User: What surface of the target does this binder cover?

Model: The binder, a nanobody, covers exposed strands and a neighbouring helix of a HesB/YadR/YfhF family protein from Bacillaceae, mostly with its CDR3 loop. All structures and outcomes here come from computation rather than experiment.

User: These are the sequences, each numbered sequentially rather than by an antibody scheme.

Target: MMFSITSPVVKLYKDELGLKQGDGLQLFCRYAGSESGLCIGVEKGKPTEEDYVQEIDGIHFYVKPHEVWFVEKMSMDYDDIDEQFTINLPSIA

Starting binder: EVQLVESGGGTVQPGGSLRLSCEVSGTSFEIKIMGWDRQAPGKQRELVATITSDGKINYADSVKGRFAISRDKDKNTVYLEMNNLKPEDTAVYYCDVFIELYGNGLFIRSWGQGTQVTVSS

Substitutions are always in the binder, and the parent is the best design so far. Take Y102->I/F107->P/R109->H, in CDR3. Y102 touches target E16 and F85, F107 meets C39, and R109 forms a salt bridge with E43. Both F107 and R109 pair backbones with target V42. Does this help or harm binding?

Model: It harms predicted binding, and no reliable complex emerges. Proline lacks the amide hydrogen used in strand pairing, a plausible but unisolated cause.

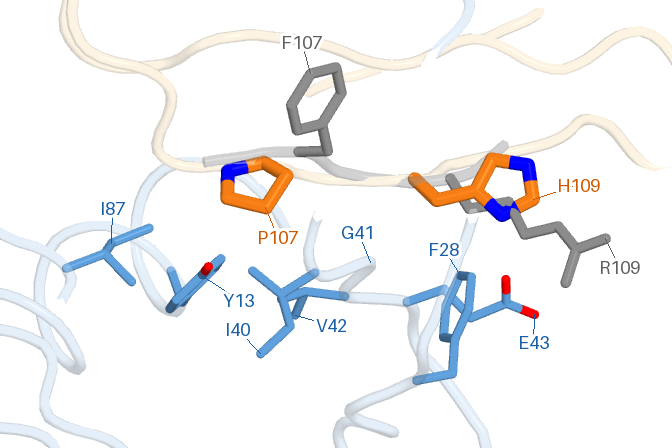
F107->P/R109->H near target I40, V42 and E43, with old side chains gray, new ones orange and target residues blue. Here and below, any dashes link polar atoms that lie close in one sampled model; only those that persist from model to model count as bonds in the text.

User: Is complex formation favoured or disfavoured by F107->L alone, replacing the ring against target C39?

Model: Neither, by prediction, so the parent stays. Leucine touches target C39 and R30 and pairs backbones with I40 and V42, suggesting aromaticity is dispensable here.

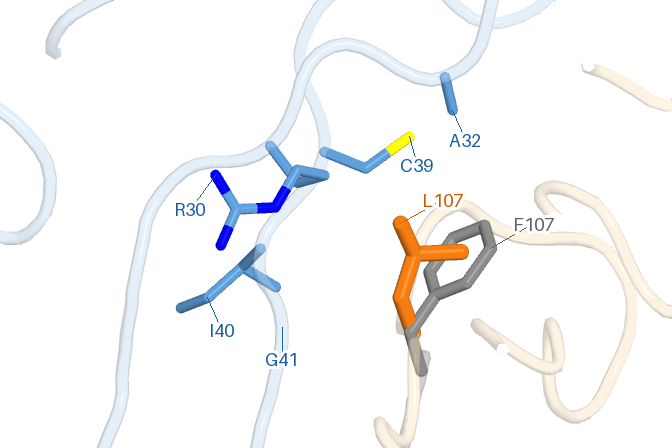
F107->L beside target R30, C39 and I40.

User: Would Y102->H/F107->W/R109->I strengthen the grip? The old residues reach target E16, C39 and E43, respectively.

Model: No, modelled binding stays roughly level. H102 keeps the hydrogen bond to target E16, W107 keeps C39, and I109 lies against F28 and G41. Backbone pairing with V42 survives and may matter more than the lost salt bridge.

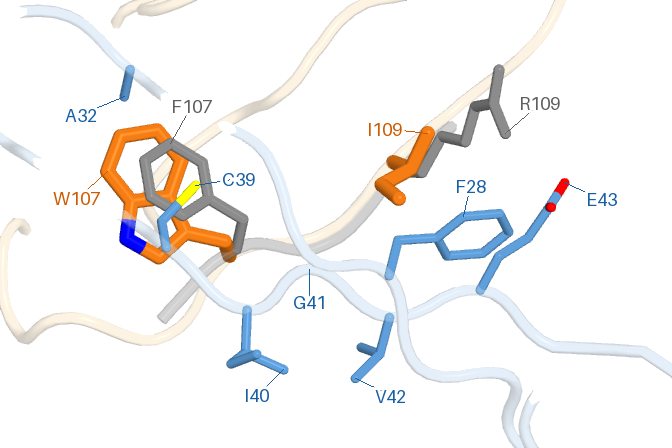
F107->W/R109->I beside target F28, C39 and V42.

User: What's the verdict on L106->P? This CDR3 leucine nestles among target Y13, M76, F85 and I87.

Model: Favourable: predicted binding improves, making this the parent. Proline keeps those contacts except I87, and the binder shifts. Its CDR1 loses contact with target R30, A32 and S36, while its E1 reaches target L17 and G18 and its V2 pairs backbones with E16. A smaller residue may permit this seating.

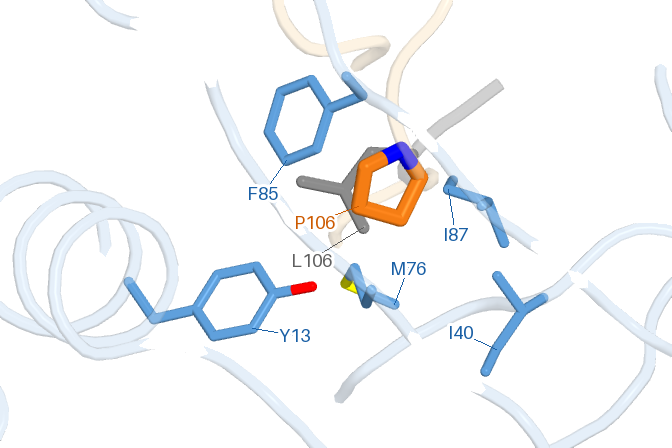
L106->P among target Y13, M76, F85 and I87.

User: Does K56->T/P106->F/R109->W show enhanced affinity? K56, in CDR2, has no steady partner, P106 touches target Y13, M76 and F85, and R109 bridges to E43.

Model: No, predicted affinity is diminished. T56 grazes target E35, F106 moves toward L12 and E16, and W109 loses the links to V42 and E43. The binder shifts and its N-terminal contacts go, perhaps because of the added bulk.

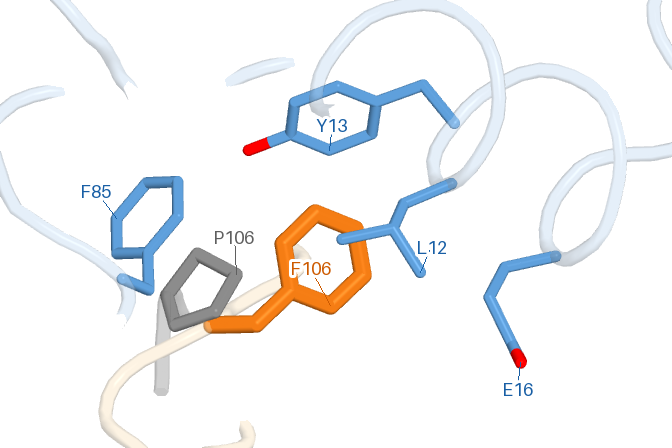
P106->F near target L12, Y13, E16 and F85, with the old binder laid onto the new pose.

User: Predict the consequence of T27->H/I33->L, in CDR1. T27 hydrogen-bonds to target E16, while I33 has no steady partner.

Model: Probably weaker engagement. Neither new residue holds the target, and binder F29 also loses target E16. The missing threonine bond is the likelier cause.

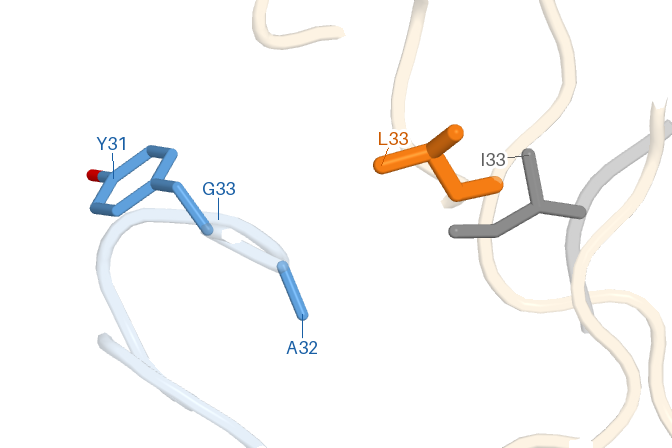
I33->L near target Y31, A32 and G33.

User: Does N104->S help or harm? This CDR3 asparagine hydrogen-bonds to the backbone of target F85.

Model: Neither, really, in the predictions, and the parent stays. Serine bonds to target Q84 instead, apparently an even trade.

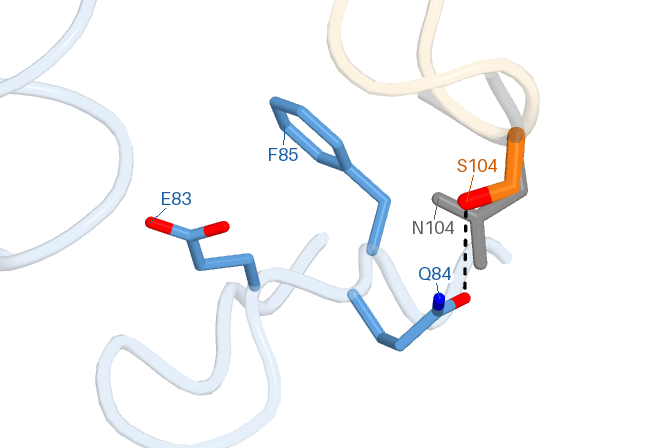
N104->S beside target E83, Q84 and F85.

User: Is complex formation favoured by T27->Q alone, replacing the threonine bonded to target E16?

Model: It is predicted to be disfavoured. Glutamine finds no steady partner, the binder shifts, and its E1 and V2 lose their contacts. Threonine's short reach seems to place a hydroxyl just where the target's carboxylate can use it.

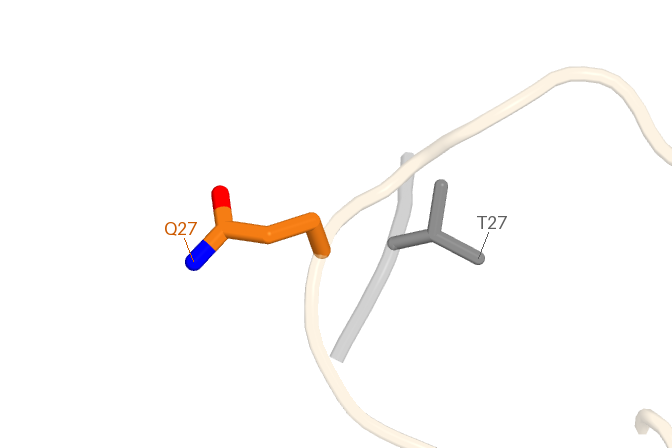
T27->Q with the old binder laid onto the new pose and no target residue close enough to draw.

User: Would R109->H alone strengthen the grip? Arginine touches target F28, pairs with V42 and bridges to E43.

Model: Yes, it strengthens predicted binding and becomes the parent. Histidine keeps F28 and V42 and hydrogen-bonds to E43. Binder W111 loses its bond to target E43, while binder E1 gains a backbone bond with target D15. A compact polar ring may fit better than a long charged chain.

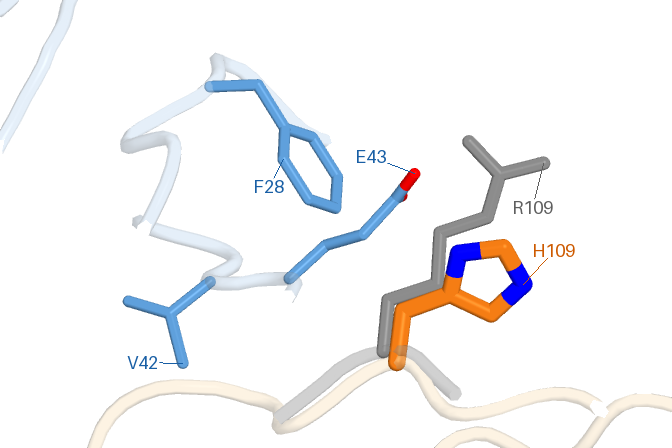
R109->H beside target F28, V42 and E43.

User: What's the verdict on I108->W? This CDR3 isoleucine rests against target E16, L17 and V42.

Model: Unfavourable, with weaker computed binding. Tryptophan reaches target L25 and K44, but binder E1 loses target D15, L17 and G18. The large ring may crowd out the N-terminus.

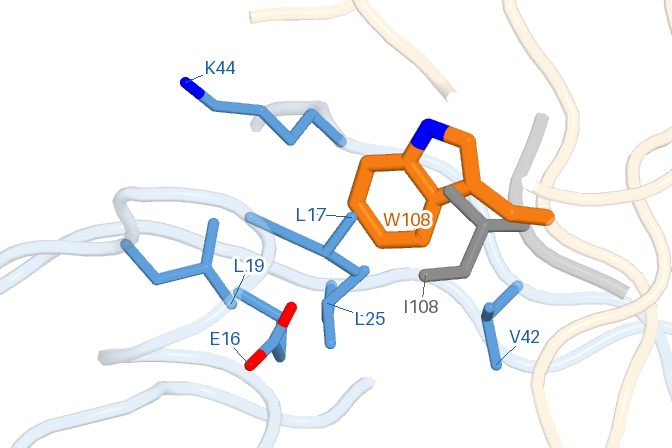
I108->W among target L17, L25, V42 and K44.

User: Does F98->L/P106->F/F107->T enhance affinity? In CDR3, F98 covers target F28 and R30, P106 sits by M76 and F85, and F107 meets C39.

Model: No, predicted affinity is greatly diminished, with no trustworthy placement of the binder. Phenylalanine at 106 again accompanies a loss, though either removed ring could also matter.

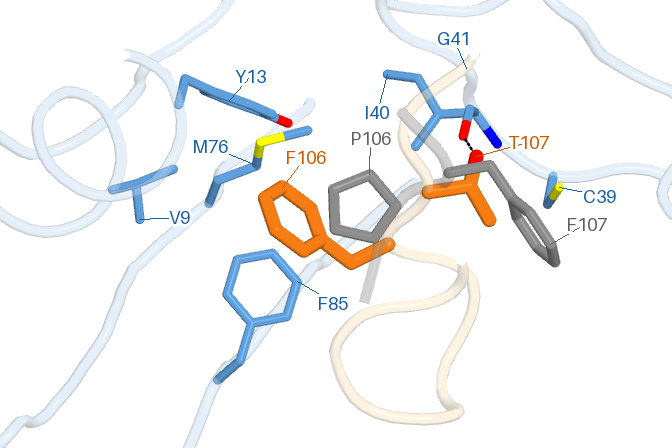
P106->F/F107->T near target Y13, C39, M76 and F85.

User: Predict the consequence of S28->T/I33->T/P106->V. In CDR1, S28 has no steady partner and I33 grazes target R30. P106 touches target Y13, I40, M76 and F85.

Model: Probably stronger engagement, and this candidate becomes the parent. The threonines change no contacts of their own. Valine touches target M76, F85 and I87, binder G105 gains a backbone bond with target I40, and binder N104 meets target F85. Valine's liking for strands could explain this, but its share is not isolated.

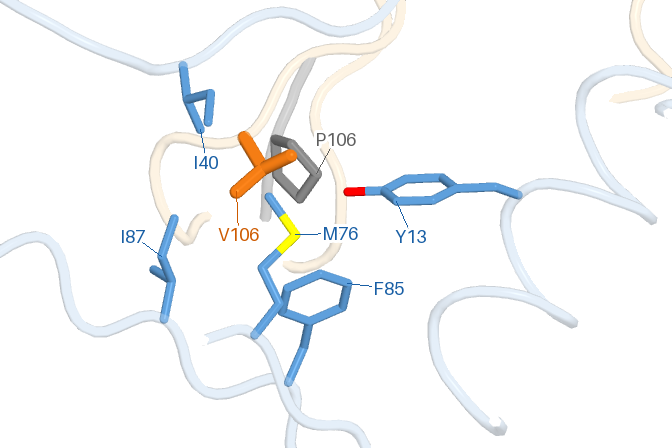
P106->V among target I40, M76, F85 and I87.

User: Does F107->V help or harm? The ring now lies against target R30 and C39.

Model: It harms modelled binding. Backbone pairing with target I40 and V42 persists, but both side-chain contacts vanish. Valine seems too short to reach where leucine can.

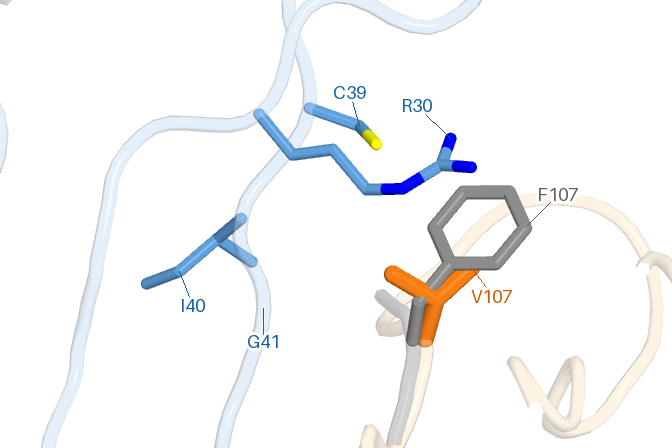
F107->V beside target R30, C39 and I40.

User: Is complex formation favoured by T27->W/F107->I? T27 bonds to target E16, and F107 covers R30 and C39.

Model: It is strongly disfavoured in the predictions, leaving no dependable structure to inspect. Losing the hydroxyl at 27 and shortening 107 may both contribute, as each costs something separately.

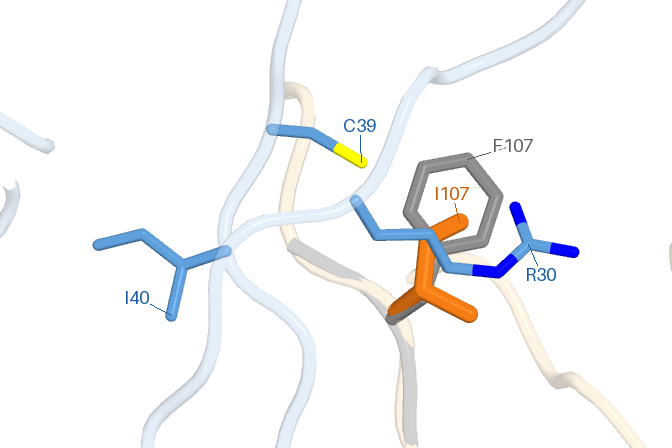
F107->I near target R30, C39 and I40.

User: Would H109->R strengthen the grip? Histidine touches target F28, pairs with V42 and bonds to E43.

Model: No, it weakens the predicted grip. The salt bridge to target E43 returns, as does binder W111's bond to it, but binder V106 loses target M76. This supports histidine's advantage and suggests that fit outweighs charge pairing here.

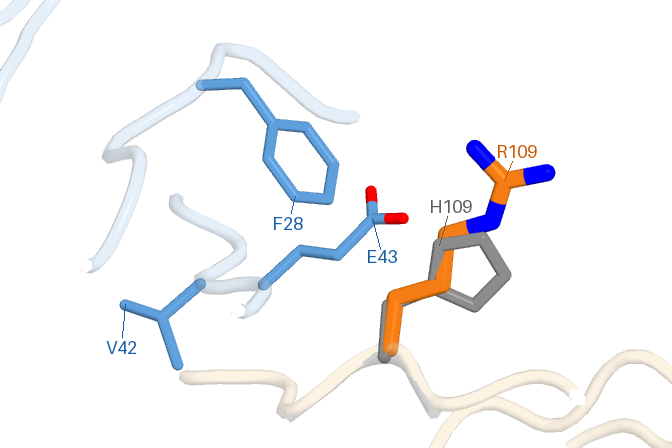
H109->R beside target F28, V42 and E43.

User: What's the verdict on T33->I/V106->L/H109->R? T33 grazes target R30, V106 touches M76, F85 and I87, and H109 bonds to E43.

Model: Very unfavourable, with much weaker predicted binding. I33 meets target A32, L106 trades I87 for Y13, and R109 bridges to E43 but sits near the like-charged R30. The binder shifts and its E1 lets go, so restoring these starting residues seems to undo the better seating.

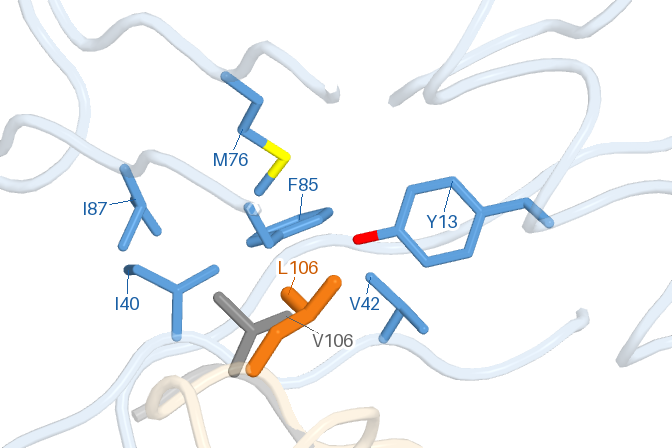
V106->L among target Y13, M76, F85 and I87.

User: Does I99->L/N104->T enhance affinity? In CDR3, I99 only brushes target E16, and N104 rests on F85.

Model: Yes, predicted affinity is enhanced, and both substitutions are kept. Leucine settles against target E16, threonine retains F85, and binder T33 gains a hydrogen bond to target R30. Closer packing may be responsible, though neither substitution is tested alone.

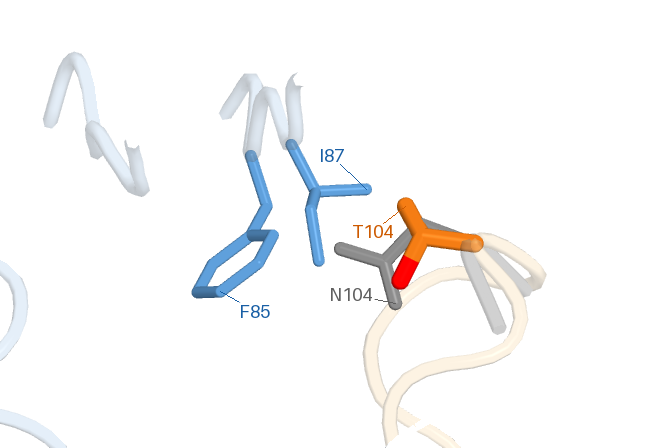
N104->T beside target F85 and I87.

User: Which design is best overall?

Model: That candidate, with a confidently modelled interface and far better predicted binding than the start. It carries S28->T/I33->T/I99->L/N104->T/L106->V/R109->H.

Its sequence is: EVQLVESGGGTVQPGGSLRLSCEVSGTTFEIKTMGWDRQAPGKQRELVATITSDGKINYADSVKGRFAISRDKDKNTVYLEMNNLKPEDTAVYYCDVFLELYGTGVFIHSWGQGTQVTVSS

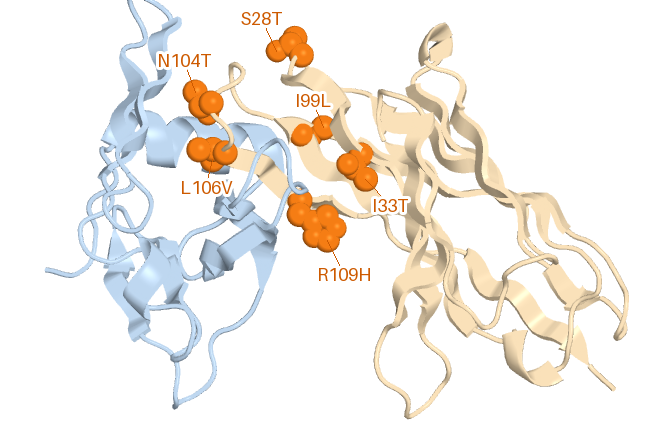
The whole final complex, target pale blue and binder pale orange, with side chains that differ from the start as orange spheres.

User: What does this target want from a binder?

Model: The predictions favour a CDR3 that extends the target's sheet, with binder G105, F107 and H109 pairing backbones with target I40 and V42. Position 106 suits a compact nonpolar residue, valine or proline, against target M76 and F85. Position 107 needs the reach of phenylalanine or leucine toward target R30 and C39, and 109 prefers histidine to arginine beside target E43.

At the target's helix, they favour threonine at binder 27 bonding to target E16, and isoleucine at 108 leaving room for the binder's N-terminus. Binder F98, L101 and Y102 add packing against target F28, Y13 and F85, respectively, though their individual worth is untested.

They argue against larger residues at binder 27, 106 and 108, valine at 107, and probably proline there too. Designs that loosen the N-terminus's hold around target L17 and G18 consistently fare worse, even when they gain contacts elsewhere.